# Designing a minibinder against ScpB

The target was the SMC-Scp complex subunit ScpB from an Acidobacteriota bacterium.

Target sequence: MVREAMMPFLEAALLTSRGPVTISGLIETLGEDAVTTAEVQATLEQIRDRLDTPEHGIRLEQVAGGWRYVTLPELDDSLRTFHGLAAKQRLSQAALEVLSIVAHRQPVTLPEVNFVRGANSTGVIRTLLDRGLIRLAGRKKVVGKPFLYRTTKEFLVHFGLDRIEELPEPEKTLEDENPEAD

Starting binder: DPLRLRIENFAESFPDFVEDLAEIDLDSPEGRAEAAQFVEDFGGYAQIFLNRVRRELARQAAQ

Computed backbone of the complex, before any changes:
């Protein structure tokens, strides 16, 4: 594939991909002898800049080390209605608290999370593991050698972050529109 | 790709697991007991991963 077809290919690859697309993955298809990382980056930025006007309902974002199309947030309710979807699945207030602690203090142990919250977080940690938002990151070298937890790449995708450093400082920003089922 | 992300998520845990296991002194009874407990605990985590992968495979099959 030659350079003249790079823009159309990038747009099509972004449209048809299920998740963020890496520049290295794009180069593998385009040919390492045909394009450079800088050229692909510049073209992605051109696509992003072209879409960044009020006339477009989509944007291009860099997230979790890759690039993806997203829809404007203000269209979310209309798009859900169009597709007949239920409300977004949401984390409980307790889960958001624990997740925020892990995200800002990682690597962190369950006892350390419990200390910060003043509450038992065992079940919430299990839920976050089951959702893939956190992972094991070894054991802390103290008595008992408890597991350490970190956020995941899936966490970055879920919250629309490119890097963990983009996470806002800890504020008590919680969804509480629905009661927690348990 | 949700399946790819789940696999990568789990794969990121393996280097730490390998390093922690390699540091255990298997020549002592205390070390062997530690290793047994560590394997059981990581096994529980691995089961969570397998369930997540299984669910995603089922979801994609239903598309």
């Amino acid at each position: 594939m030659v350079r003249e077809a790079m823009m159309p290919f990038l747009e099509a690859a972004l449209l048809t991909s299920r998740g963020p697309v890496t520049i290295s993955g794009l180069i593998e298809t385009l040919g390492e002898d045909a394009v450079t990382t800088a050229e692909v980056q510049a073209t992605l930025e051109q696509i992003r800049d072209r879409l960044d006007t009020p006339e477009h309902g989509i944007r291009l974002e860099q997230v979790a080390g890759g690039w993806r199309y997203v829809t404007l947030p203000e269209l979310d309710d209309s798009l859900r209605t169009f597709h007949g979807l239920a409300a977004k699945q949401r984390l409980s207030q307790a889960a958001l608290e624990v997740l925020s602690i892990v995200a800002h203090r990682q690597p962190v142990t369950l006892p350390e999370v419990n200390f910060v919250r003043g509450a038992n977080s065992t079940g919430v940690i299990r839920t976050l593991l089951d959702r893939g938002l956190i992972r094991l990151a070894g054991r802390k070298k103290v008595v008992g050698k408890p597991f350490l937890y970190r956020t995941t790449k899936e966490f970055l995708v879920h919250f629309g972050l490119d890097r963990i450093e983009e996470l806002p400082e800890p504020e008590k920003t919680l969804e509480d529109e629905n009661p927690e089922a348990d | 790709d949700p399946l790819r992300l789940r696999i990568e998520n789990f794969a990121e845990s393996f280097p730490d697991f390998v390093e922690d296991l390699a540091e255990i002194d298997l020549d002592s009874p205390e070390g062997r007991a530690e290793a047994a407990q560590f394997v059981e605990d990581f096994g529980g985590y691995a089961q969570i991963f397998l369930n997540r992968v299984r669910r995603e495979l089922a979801r994609q099959a239903a598309q």

All structures and effects on binding described here were computed, and none was measured in an experiment.

## The first helix and its neighbours

The first variant, L5A/D20A, was much less likely to bind than the starting design, by the model. In the binder's first helix, Leu5 had rested against the target's Lys153, while Asp20 had lain against the target's Arg139 and hydrogen-bonded to its backbone. Alanine offers neither leucine's greasy surface nor aspartate's carboxylate. The model could not place this binder reliably, and either swap could have been responsible. Both were dropped.

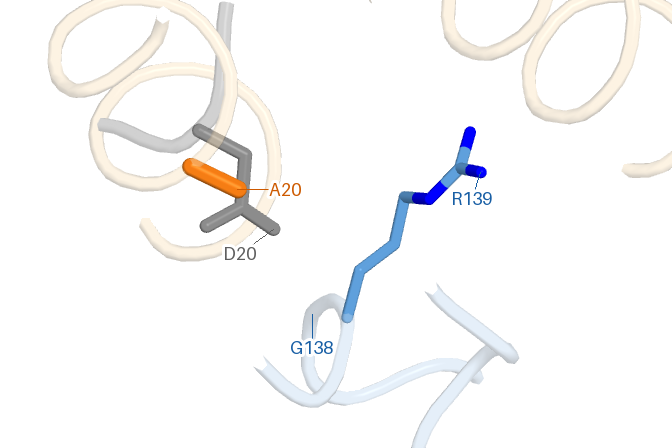
The D20A swap beside the target's Gly138 and Arg139, with the old side chain in gray, the new one in orange and target residues in blue. Here and below, any dashes link polar atoms that lie close in one sampled model; the text goes by what most predictions agree on, which may be fewer bonds.

R6I/A22E was expected to help, and it became the running best. The binder's Arg6 had formed a salt bridge with the target's Glu154, which isoleucine only grazed, and position 22 made no lasting contact either way. Across in the second helix, the binder's Asp41 replaced Glu34 as the partner of the target's Arg139, and Phe42 slipped off the target's Leu136. These contacts did not explain the gain. Both swaps made the binder more negative, which may suit a site rich in arginine and lysine, but neither was tested alone.

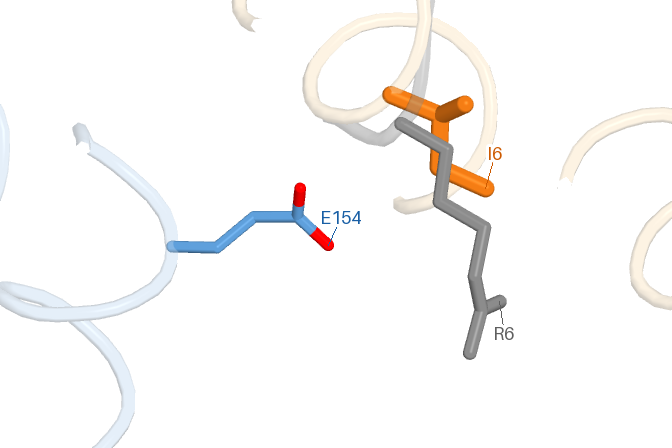
The R6I swap, with the target's Glu154.

## The second helix and the surface around Asp130

Adding A35F made no real difference to predicted binding, and it was not kept. Neither alanine nor phenylalanine held a contact with the target, so the ring apparently had nothing there to bury itself against. Nearby, the binder's Tyr45 lost touch with the target's Leu129.

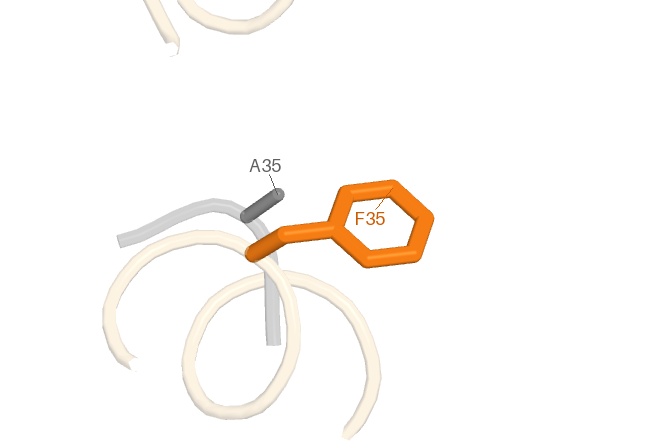
The A35F swap, with no target residue near enough to draw.

R52D/R59E was expected to hurt badly and was discarded. The binder's Arg52 had hydrogen-bonded to the backbone of the target's Asp130 and Arg131 and formed a salt bridge with its Glu154. Aspartate cannot donate those bonds and would bring negative charge to an acidic spot. Glutamate at 59 might have relieved the repulsion between the binder's Arg59 and the target's Arg18, but the model found no dependable arrangement for the complex. Losing Arg52 was the likelier cause, though this pair could not establish that.

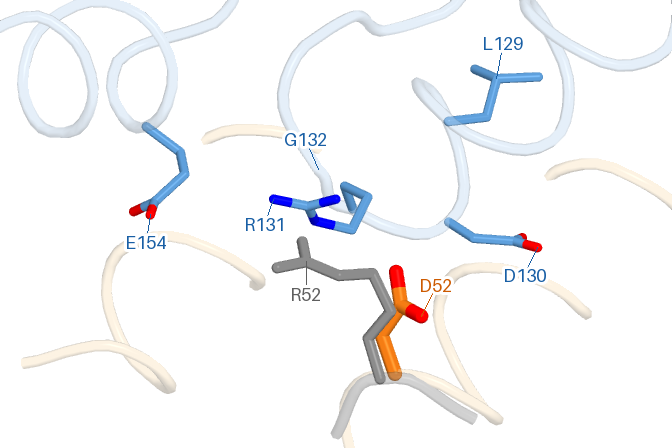
The R52D swap, with target residues including Asp130, Arg131 and Glu154.

With I48Y/R55H, the binder was far less likely to bind, by the model, so the running best stood. The binder's Ile48 had sat against the target's Leu129, and tyrosine spread onto Arg126 and Asp130 as well. His55 kept neither the salt bridge nor the backbone hydrogen bond that Arg55 had made with the target's Asp130. Touching more of the target did not ensure a better fit: the ring may have crowded the surface, although the histidine could also have contributed.

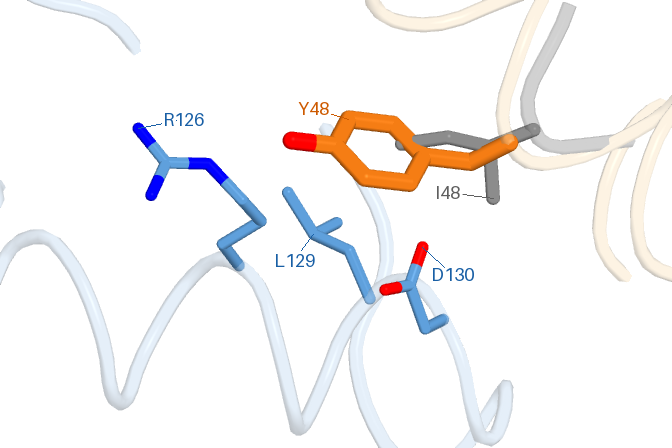
The I48Y swap, with the target's Arg126, Leu129 and Asp130.

## Around the target's Arg135 and Leu136

E12D/Y45Q was also expected to hurt severely and was set aside. The binder's Asp12, a methylene shorter than glutamate, still touched the target's Arg135 but lost the salt bridge. Gln45 met the target's Leu129 and Leu136 as Tyr45 had, yet a polar amide is a poorer cover for leucines than an aromatic ring. Either change could plausibly have done the damage.

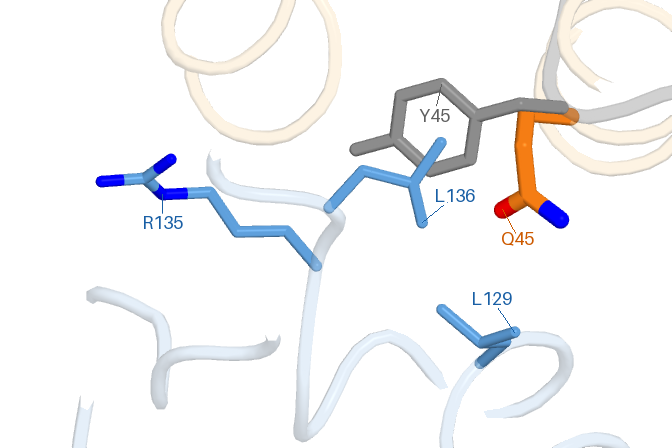
The Y45Q swap, with the target's Leu129, Arg135 and Leu136.

## The binder's N-terminal end

The single swap R4E left the binder more likely to bind, by the model, and was carried forward. Neither side chain made a stable contact with the target. Elsewhere, the binder's Glu34 took back the salt bridge to the target's Arg139 from Asp41, Phe42 returned to the target's Leu136, and Arg55 lost its salt bridge to the target's Asp130. The benefit was presumably indirect. Glutamate could complement the basic site from a distance, and negative charge near a helix's N-terminus generally stabilizes it.

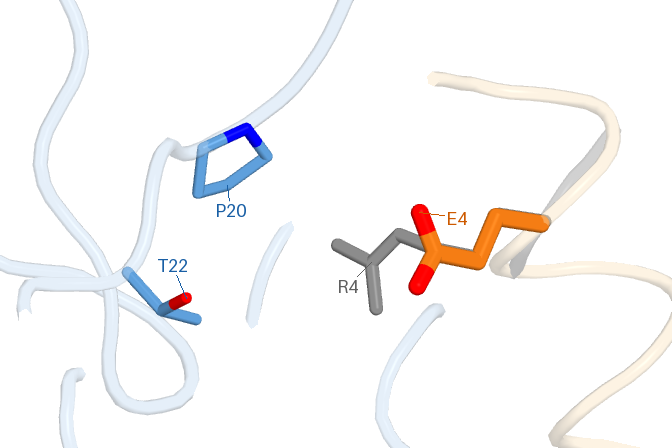
The R4E swap, with the target's Pro20 and Thr22.

## Along the target's strand and basic loop

On this new background, F38L was expected to help, and it joined the running best. The binder's Leu38 lay against the target's Arg139 and Phe147, just as Phe38 had. The binder's Asp20 gained contact with the target's Gly138, while its Gln63 gave up a hydrogen bond to the target's Arg18. Perhaps the smaller hydrophobic side chain let the binder settle more snugly against this loop.

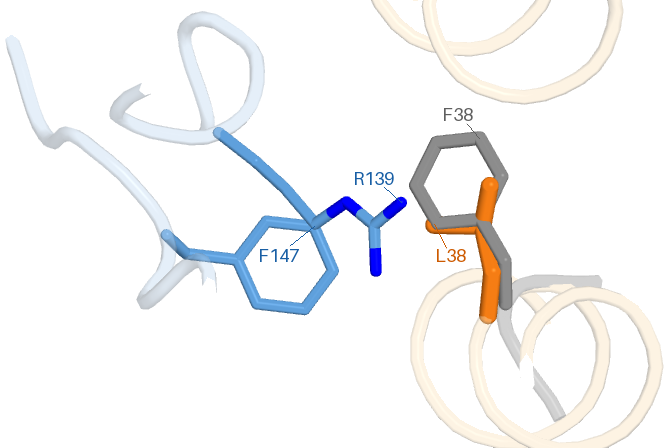
The F38L swap, with the target's Arg139 and Phe147.

E23H was about as likely to bind as the running best, by the model, and was not adopted. Histidine gave up the salt bridge from the binder's Glu23 to the target's Lys141, and the binder's Asp20 drew away from the target's Gly138. Ion pairs at an interface's rim compete with water, which may be why this one mattered so little.

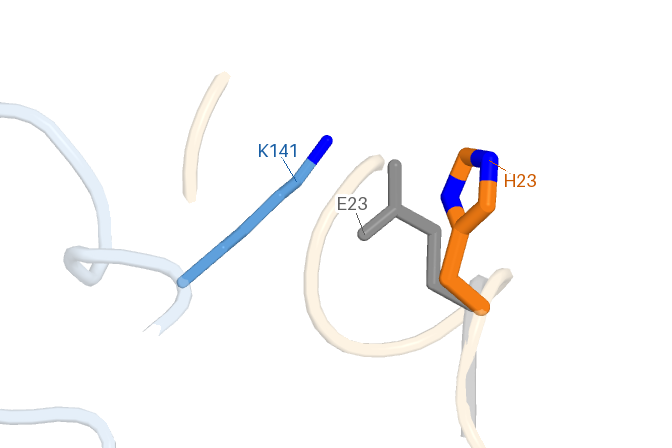
The E23H swap, with the target's Lys141.

A heavy loss in predicted binding followed S13N, which was rejected. Like serine, the binder's Asn13 touched the target's Leu136 and hydrogen-bonded to its backbone, but its neighbours suffered. The binder's Asn9 lost its hydrogen bond to the backbone of the target's Gly132, and Glu12 and Asp16 no longer pressed against the target's Arg135 and Ala137, respectively. Renewed bonds from the binder's Arg55 to the target's Asp130 did not compensate. The larger side chain probably wedged the helix away from the strand.

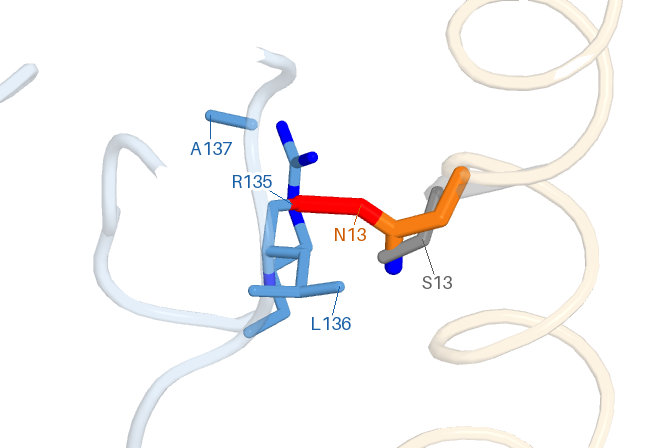
The S13N swap, with the target's Arg135, Leu136 and Ala137.

## The rim and the acidic patch

D1E was expected neither to help nor to hurt, and the running best stayed. At the binder's tip, aspartate had brushed the target's Gly19, and glutamate brushed its Arg18 instead. The binder's Arg55 regained its salt bridge to the target's Asp130, to no apparent benefit.

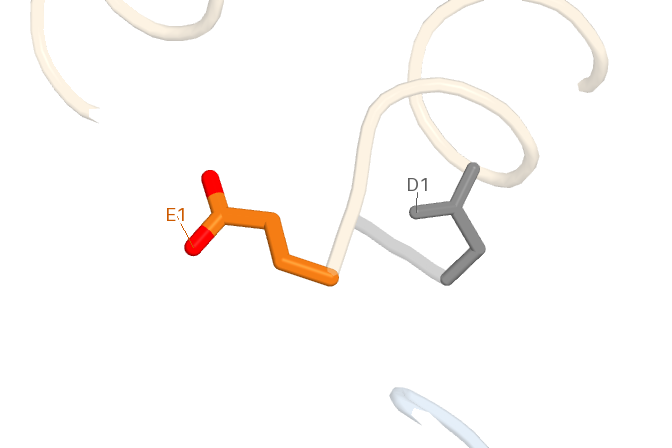
The D1E swap, with the old binder laid onto the new pose and no target residue close enough to draw.

The pair D41E/Q60R left predicted binding essentially unchanged and was not retained. The binder's Glu41 leaned on the target's Phe147 as aspartate had. Where Gln60 had only skimmed the target's Arg18, Arg60 lay against it, perhaps offsetting the extra contact by bringing like charges together.

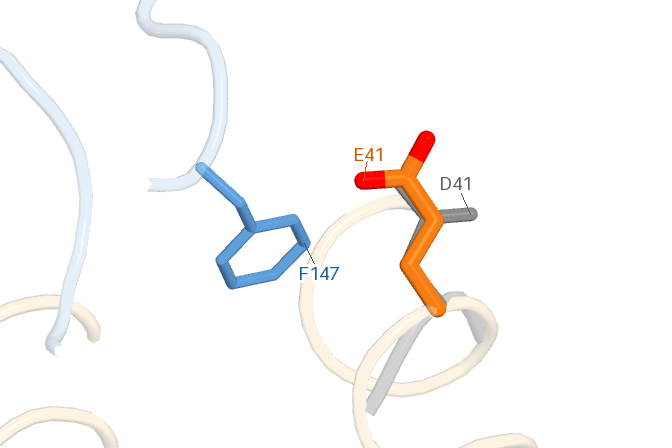
The D41E swap, with the target's Phe147.

Nor did R55Q appreciably alter the odds of binding, by the model, so arginine stayed. In the running best, the binder's Arg55 only just reached the target's Asp130, and glutamine made no persistent contact. This suggested that the arginine was dispensable and, indirectly, that tyrosine had been the greater problem in I48Y/R55H.

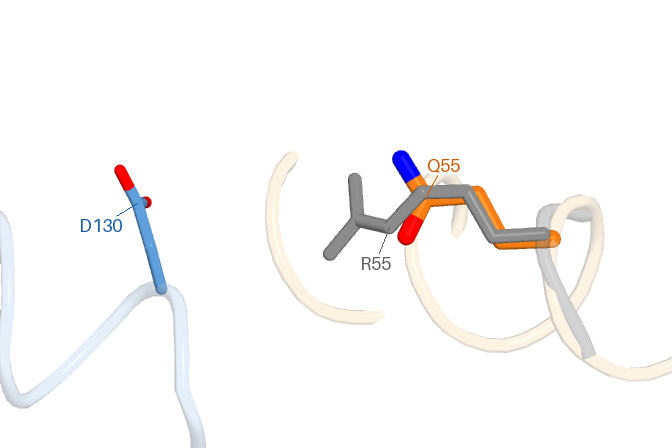
The R55Q swap, with the target's Asp130.

R52Y was expected to hurt greatly and was discarded. Tyrosine merely grazed the target's Arg131 and Glu154, losing arginine's hydrogen bond to the Asp130 backbone and its salt bridge to Glu154. The binder's Leu5 and Asn9 also lost their hold on that glutamate. Together with R52D/R59E, this pointed to a need for a long, positively charged hydrogen-bond donor here.

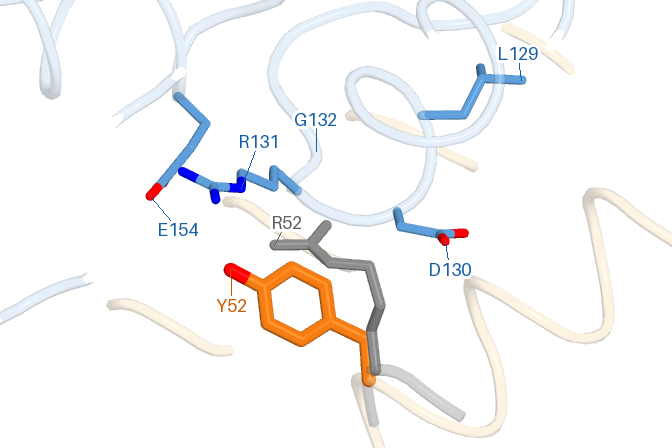
The R52Y swap, with target residues including Asp130, Arg131 and Glu154.

E8D was expected to have little effect and was left out. The binder's Glu8 had formed a salt bridge with the target's Lys153 in the starting design, but by now it scarcely reached that lysine, and neither did aspartate. There was apparently little to lose.

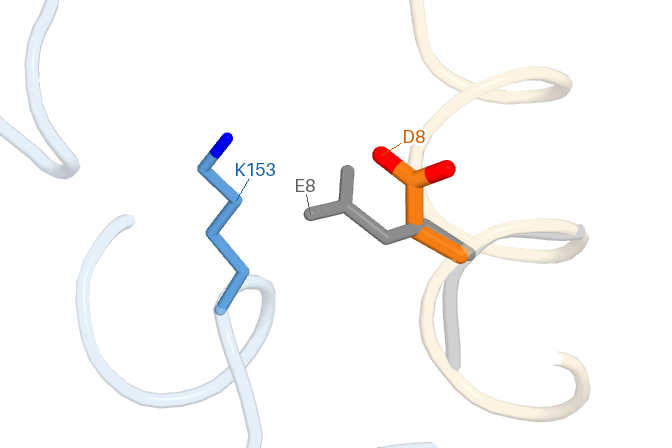
The E8D swap, with the target's Lys153.

## What ScpB wants from a binder

The best design carried R4E/R6I/A22E/F38L. By the model, it was far more likely to bind than the starting design, and its interface was predicted with confidence.

Final binder: DPLELIIENFAESFPDFVEDLEEIDLDSPEGRAEAAQLVEDFGGYAQIFLNRVRRELARQAAQ

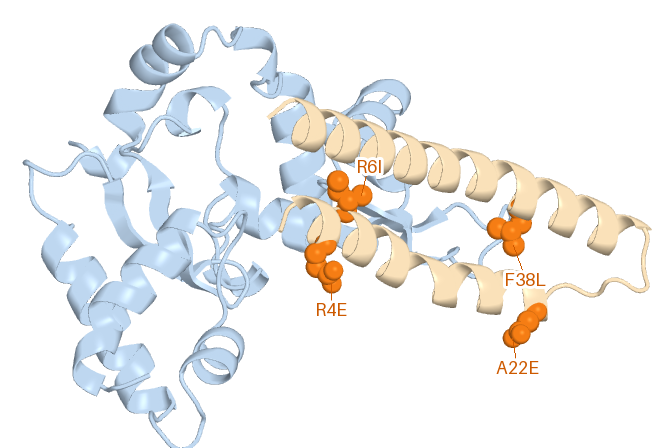
The final complex, with the target in pale blue, the binder in pale orange and side chains that differ from the start as orange spheres.

The predictions most clearly favored two binder residues: a small serine at 13, bonded to the backbone of the target's Leu136, and arginine at 52, linking the target's Asp130 backbone to Glu154. At 38, they preferred leucine to phenylalanine against the target's Arg139 and Phe147.

Evidence from paired swaps was less direct. It supported keeping the binder's hydrophobic Leu5 against the target's Lys153, Tyr45 and Ile48 over Leu129, Glu12 long enough to pair with Arg135, and Asp20 bonded to the Arg139 backbone.

Outside these contacts, the predictions favored less positive charge on the binder's first helix, notably glutamate at 4, and tolerated the swaps tried at 1, 8, 23 and 35, as well as glutamine at 55. They argued against extra bulk at 13, and probably at 48, and against trading Arg52 for an aromatic or acidic side chain.